Engineer: The target is a MaoC family dehydratase from Alphaproteobacteria.

Target sequence: MESALLALPGGTYVITPQRDAALREALAADPGPGNLAHPIFYYIASQVGMGLTVAELCARCDFNLADGAMITKSDVDFVDDLRVGDEYAVTGEIVSLIRKPSRTFGAVDVLTYRLRLTHPNRGLAATCVNEWILPQKGASA

Starting binder sequence: QISIEDLFGEGLEEALVELAKKNPEEIKKVANKEKLKSLKMKKAEKYSPKEKKQAKQLLKLFLKKYLQ

Modelled complex:
Amino acid sequence: MESALLALPGGTYVITPQRDAALREALAADPGPGNLAHPIFYYIASQVGMGLTVAELCARCDFNLADGAMITKSDVDFVDDLRVGDEYAVTGEIVSLIRKPSRTFGAVDVLTYRLRLTHPNRGLAATCVNEWILPQKGASA
Amino acid sequence: QISIEDLFGEGLEEALVELAKKNPEEIKKVANKEKLKSLKMKKAEKYSPKEKKQAKQLLKLFLKKYLQ
Repeated sequence: MESALLALPGGTYVITPQRDAALREALAADPGPGNLAHPIFYYIASQVGMGLTVAELCARCDFNLADGAMITKSDVDFVDDLRVGDEYAVTGEIVSLIRKPSRTFGAVDVLTYRLRLTHPNRGLAATCVNEWILPQKGASA
Repeated sequence: QISIEDLFGEGLEEALVELAKKNPEEIKKVANKEKLKSLKMKKAEKYSPKEKKQAKQLLKLFLKKYLQ
């Protein structure tokens, strides 16, 4: 795994006007200019559209989500703004799964996966990299 | 009750909306936990500073609440 990319199934996501307005209202945010979606939709669209549940993602790492995963990174690079009303394609891959020693757990696996949101007419809009810690209690590094 | 799988899938958007509605003061006070070491938004100049801050604060609160 550590040097191989494992493609995620992917999917699509539409940031509807209703979804964006509800999110902005809940946050007491201003209405977006034009059709600009709230930036939090980078996380919502990519997680919803990646084609796996988080339990299934963990299972690919031989990890039971019920044992308690920890998220340590979600970094996004916006190439373009996210737009309300348009359907995004979601693609991604597991970038790495690396076993490391841990003072707290003895060992952990560090999962890194990358997701992309691609607009049908404008191309790549955002890339995000997420990092999870998967405790491997009782395992040796 | 929404399962952890649904909170990070089909129910994610609704969970974030409900969290924001019910916890406006907690969102403002969210401190970065040791577990979430990085939450960067690069090349986000098209978004206002307020929108970027809102996104980061809501995500931190969500992750603190549902995935420890």

Analyst: All structures and binding effects here are predicted, not measured.

Engineer: Would you rate the binder mutation V17I as positive, negative or null for affinity?

Analyst: Null, the prediction says. V17, in the binder's second helix, rests against target A22 and L23. Isoleucine keeps those contacts and reaches target A26 with its extra carbon, while binder E13 gains a salt bridge to target R19 and contact with F41. The additions bring no clear benefit, so the starting design remains the running best.

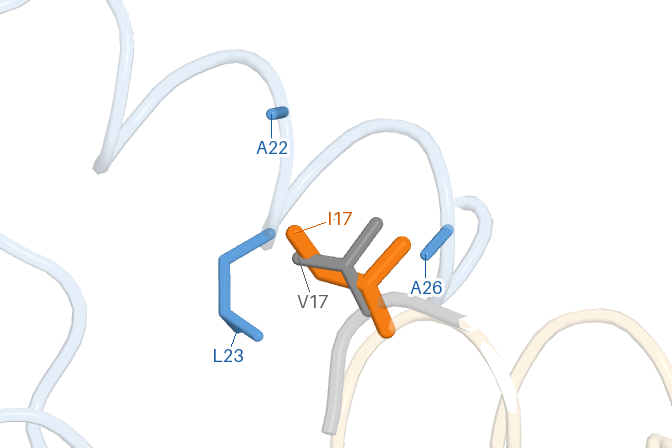
V17I beside target A22, L23 and A26, with the old side chain in gray, the new one in orange and target residues in blue. These views use one predicted model apiece and draw its polar contacts as dashes; the text follows the consensus of the predictions, so the two can differ.

Engineer: Does the I27Y variant lose affinity for the target?

Analyst: Yes, predicted affinity is lost. Binder I27, in the third helix, only grazes target L27. Tyrosine packs against that leucine and hydrogen-bonds to its backbone, but binder A20 loses touch with the same leucine. Farther off, binder Y47 leaves target D81 and binder E51 meets target H38. Making room for the ring may cost more than the new bond returns. I27 stays.

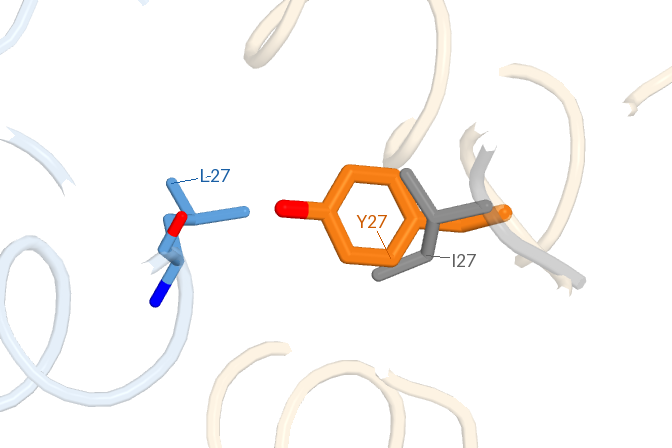
Binder mutation I27Y beside target L27.

Engineer: True or false: E51D would boost the binder's affinity.

Analyst: True, computed affinity goes up. E51, in the binder's fourth helix, forms a salt bridge with target R24 and touches P39. Aspartate, one carbon shorter, keeps both and adds target H38. Elsewhere, salt bridges appear from binder E13 to target R19 and from binder K50 to target D30, and binder K43 meets target D77, though E13 leaves target I44. The shorter acid may let the surfaces settle together while preserving the charge pair. E51D joins the running best.

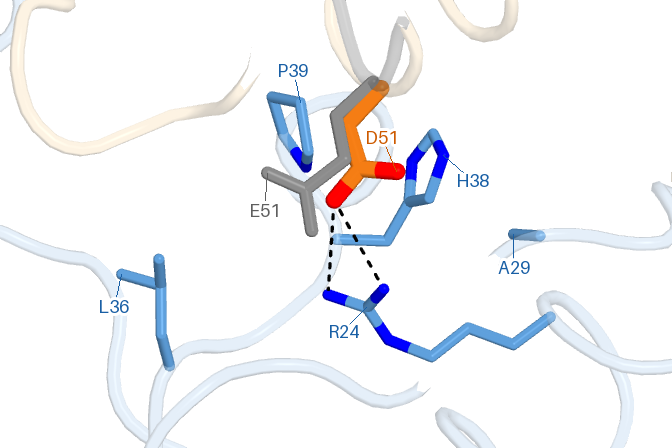
E51D among target R24, A29, L36, H38 and P39.

Engineer: If the running best acquires F8I, which direction does binding move?

Analyst: Probably nowhere; it stays flat in the prediction. F8, in the binder's first helix, lies against target V54. Isoleucine keeps that contact and adds target Q47 and M50. Other packing is reshuffled: binder L7, for example, gains target I71 and W132, while binder L67 loses W132 and binder L12 loses target I44. The gains and losses may cancel, and F8 is retained.

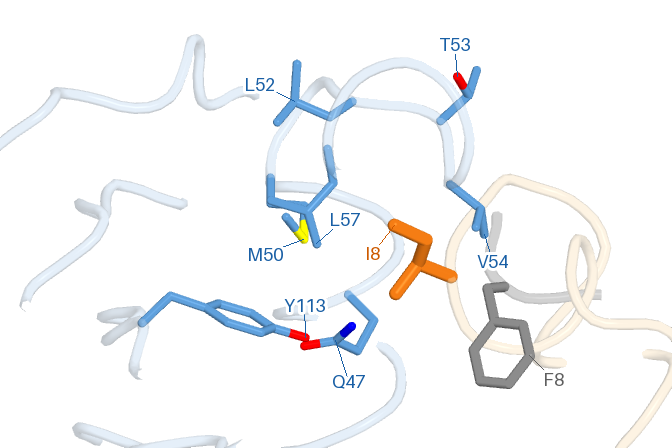
F8I with target Q47, M50, L52, T53, V54, L57 and Y113.

Engineer: Would L58I likely compromise the binder's hold on the target?

Analyst: Unlikely; the modelled hold stays about the same. Binder L58, in the fourth helix, sits against target L27 and I40, and isoleucine does likewise. This hydrophobic patch seems to accept different branching in a side chain of the same size. The running best keeps leucine.

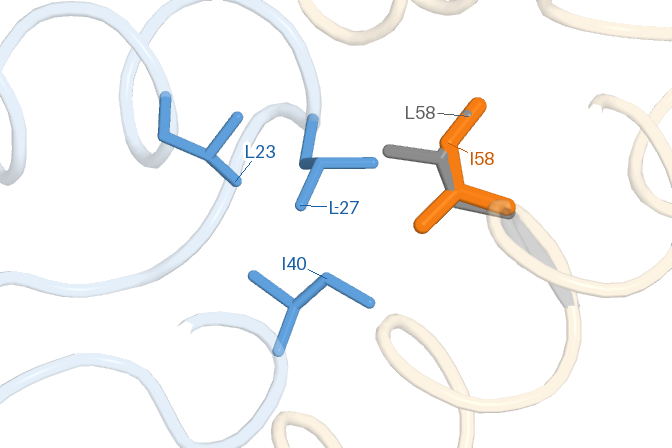
L58I near target L23, L27 and I40.

Engineer: Does E5Q strengthen binding?

Analyst: No, predicted binding stays about the same. E5, in the binder's first helix, hydrogen-bonds to target T53 and lies against T53 and A55. Glutamine keeps the packing without the charge or the hydrogen bond, which suggests that neither contributes much here. The mutation is not carried forward.

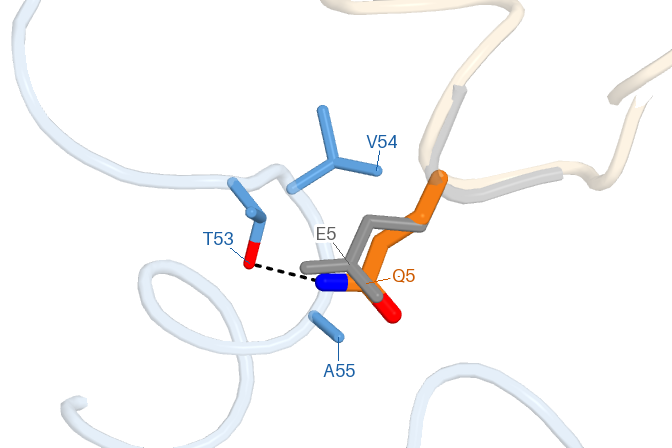
E5Q next to target T53, V54 and A55.

Engineer: How would you rate L39V for affinity: positive, negative or null?

Analyst: Most likely null, going by the prediction. Binder L39, in the loop before the strand, packs against target S74, whereas the shorter valine only brushes target Y42, S74 and D75. Among other shifts, binder L36 loses target I71 and T72, but binder K40 gains a backbone hydrogen bond with target S74. Backbone pairing may compensate for the thinner packing. L39 stays.

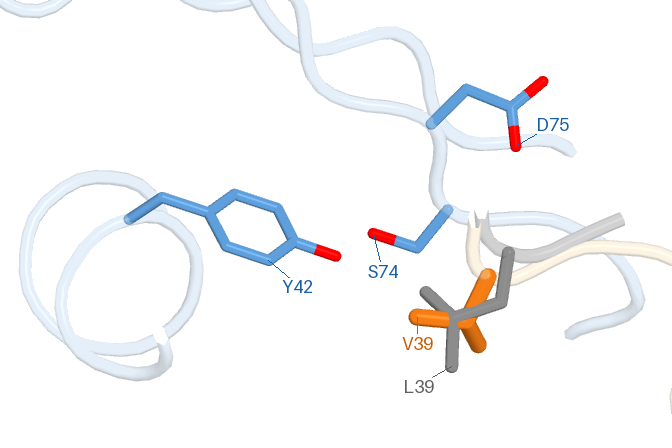
L39V alongside target Y42, S74 and D75.

Engineer: Does the design with S38Y lose affinity?

Analyst: Yes, a large loss is predicted. Binder S38, in that same loop, makes backbone hydrogen bonds with target T72 and S74, touches K73 and hydrogen-bonds to D75. The tyrosine variant cannot be placed reliably on the target, so its contacts are unknown. A plausible reading is that a small polar residue fits where the backbones run close together, and a bulky ring disrupts their pairing. Serine is kept.

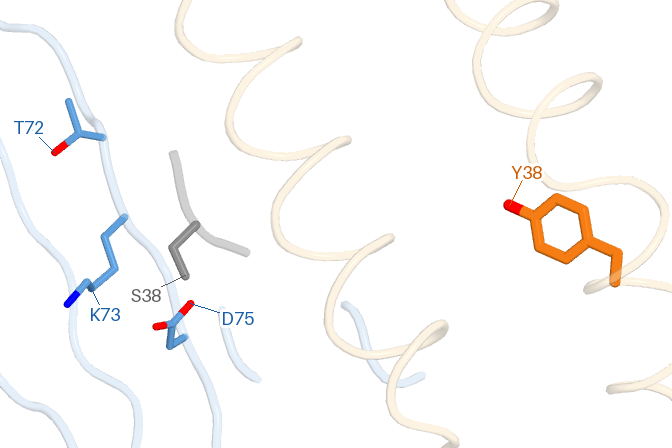
S38Y, with the variant laid onto the earlier design's pose, beside target T72, K73 and D75.

Engineer: True or false: L59G would raise affinity for the target.

Analyst: False; computed affinity falls sharply. L59, in the binder's fourth helix, leans on target Y43, while glycine makes no lasting contact with the target. Other contacts shift both ways: binder K46 gains a salt bridge to target D80, for instance, and binder L39 loses target S74. Removing the side chain probably leaves a hydrophobic gap, and glycine's flexibility may also destabilize the helix. The running best is unchanged.

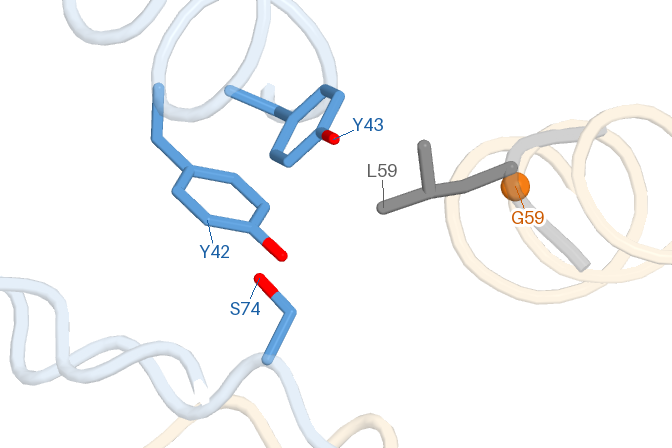
L59G with target Y42, Y43 and S74.

Engineer: Suppose the running best takes on M41L. Which way would binding go?

Analyst: It is expected to stay level. M41, on the binder's strand, contacts target Y42, V76 and F78. Leucine holds on to V76 and F78 but gives up Y42. Meanwhile binder E13 picks up target F41 and I44, and binder L59 picks up target I40. Another hydrophobic side chain of similar size apparently serves about as well, and methionine remains.

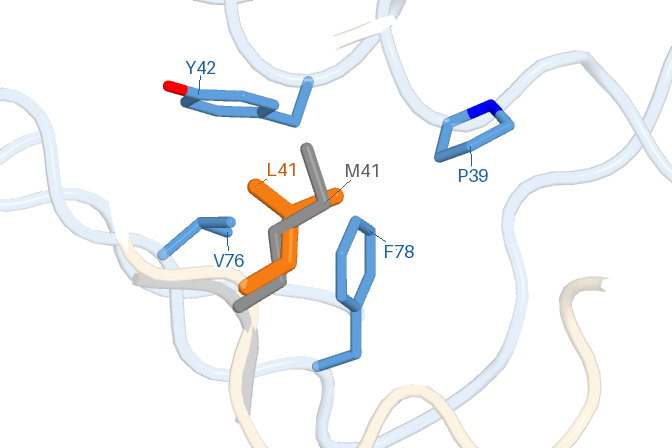
M41L among target P39, Y42, V76 and F78.

Engineer: Is V17L likely to compromise the binder's hold?

Analyst: Yes, the predicted hold weakens. Leucine touches target A22 and L23 from the second helix just as valine does, and the only contact lost is elsewhere, between binder L67 and target W132. The contacts do not readily explain the result. Since isoleucine is tolerated here in the starting design, the site may prefer branching close to the backbone, which valine and isoleucine share. V17 stays.

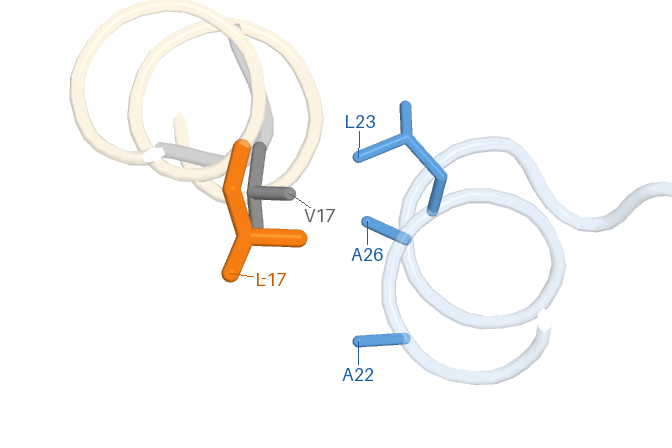
V17L beside target A22, L23 and A26.

Engineer: Does L58F make the binder bind more strongly?

Analyst: No, modelled binding gets much weaker. Phenylalanine at this fourth-helix position keeps leucine's contact with target L27 but loses I40. Binder L12 also loses target Y43, binder A20 loses target L27 and binder K43 loses target D77, though binder F8 gains target Q47. Given that isoleucine is tolerated, the ring's size and shape are the likely problem: it may push neighboring parts of the binder away. L58 is retained.

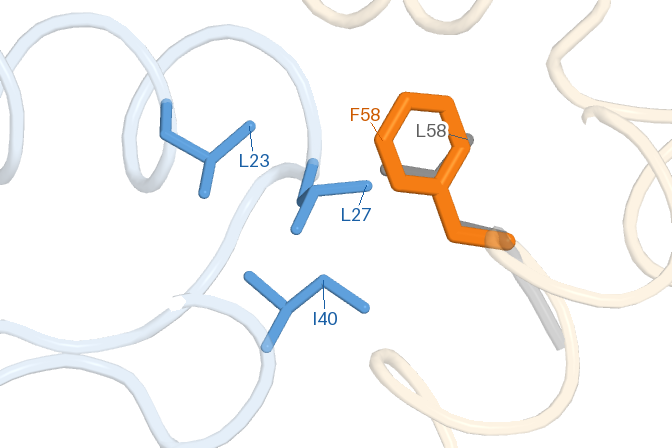
L58F near target L23, L27 and I40.

Engineer: Rate K37Q as positive, negative or null for affinity.

Analyst: Null is the prediction. Binder K37, in the loop before the strand, makes a backbone-to-backbone hydrogen bond with target T72, and glutamine preserves it, although binder L39 loses contact with target S74. A bond between backbones does not require lysine's charge, which may explain the tolerance. The mutation is left out.

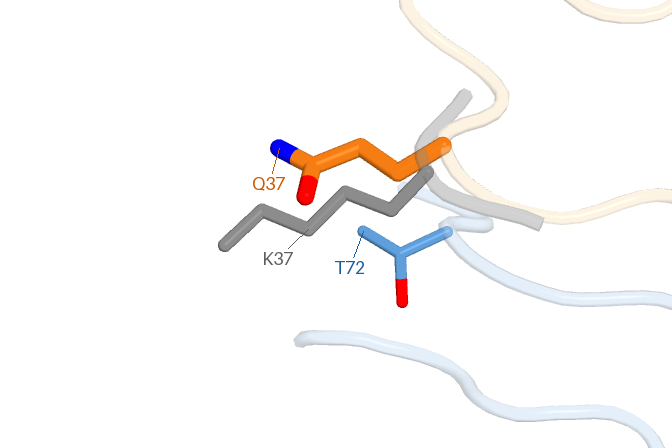
K37Q next to target T72.

Engineer: Does the A44S variant lose affinity?

Analyst: No, computed affinity is preserved. Binder A44, in the loop after the strand, rests on target F78, and so does serine. Its hydroxyl finds no hydrogen bond with the target, so it seems to act simply as another small residue. Alanine stays.

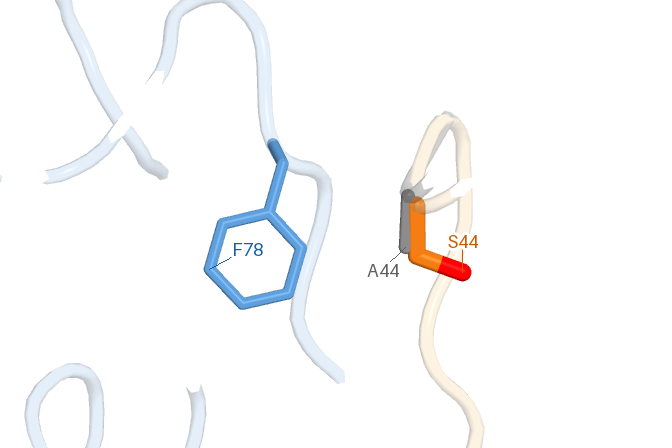
A44S beside target F78.

Engineer: True or false: K35Y would boost affinity for the target.

Analyst: True, predicted affinity rises. Binder K35, in the loop leading to the strand, has no consistent contact with the target. Tyrosine packs against target M70, and binder E13 regains contact with target I44. Aromatic rings pair well with methionine's nonpolar, sulfur-containing side chain, so the gain plausibly comes from extending the interface onto it. K35Y joins E51D in the running best.

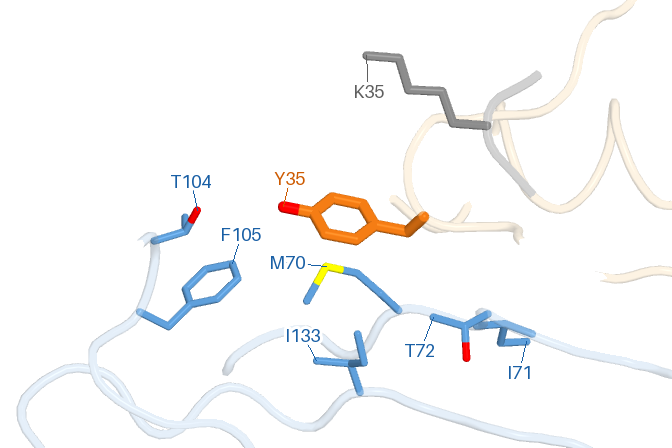
K35Y, with the old binder laid onto the new pose, among target M70, I71, T72, T104, F105 and I133.

Engineer: If this running best acquires I27Y, which direction would binding move?

Analyst: Downward, and by a large margin in the prediction. As before, the third-helix isoleucine hardly reaches target L27, while tyrosine packs against it and hydrogen-bonds to its backbone. Binder E13 also gains target F41, and no contact is lost, so the contacts leave the drop unexplained. With tyrosine faring worse in both backgrounds, one possibility is that the ring strains the binder's own fold. Isoleucine is kept.

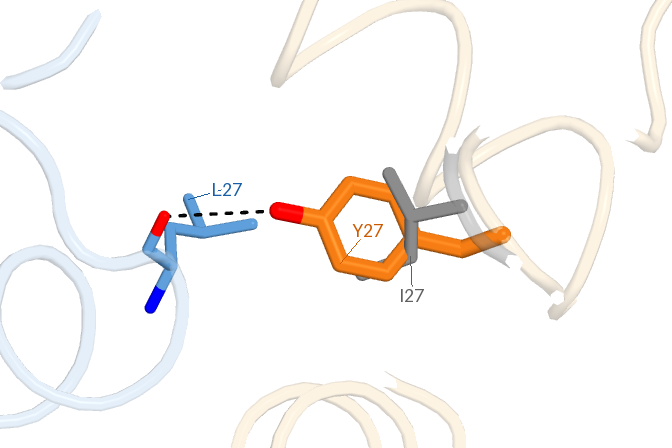
Binder mutation I27Y next to target L27.

Engineer: Which design is best overall?

Analyst: K35Y+E51D, which is predicted to bind far better than the starting design and has a confidently modelled interface.

Final binder sequence: QISIEDLFGEGLEEALVELAKKNPEEIKKVANKEYLKSLKMKKAEKYSPKDKKQAKQLLKLFLKKYLQ

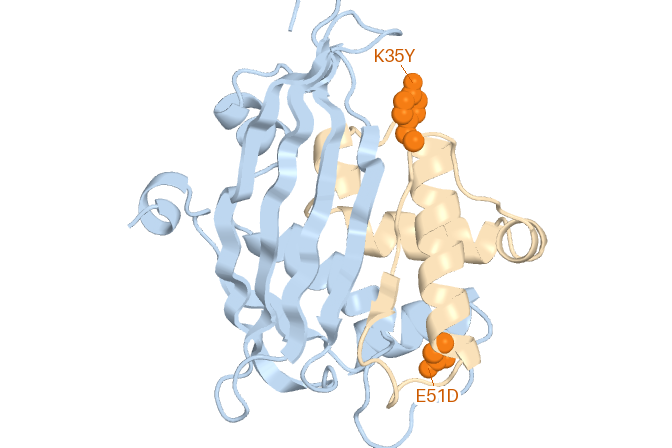
The whole final complex, with the target in pale blue, the binder in pale orange and the side chains changed by K35Y+E51D as orange spheres.

Engineer: What does this target want from a binder?

Analyst: The predictions favor backbone pairing flanked by closely fitted hydrophobic packing. Binder residues 37 to 42 run along the target strand from T72 to F78. A small polar serine suits binder position 38, while 37, 39, 41 and nearby 44 tolerate conservative mutations. Tyrosine at binder position 35 extends this edge to target M70.

Against the target's helices, the favored binder side chains are aliphatic: valine or isoleucine at 17 for target A22 and L23, leucine or isoleucine at 58 for target L27 and I40, and leucine at 59 for target Y43. An acid at binder position 51 pairs with target R24, with aspartate preferred to glutamate. Binder L12, E13, Y47 and Q54 also carry the modelled interface, though alternatives there are untested.

The predictions argue most strongly against tyrosine at binder positions 27 and 38, phenylalanine at 58 and glycine at 59, and also against leucine at 17. They favor adding a ring at loop position 35, where there appears to be room, and keeping side chains near their existing size and shape where the fit already looks close.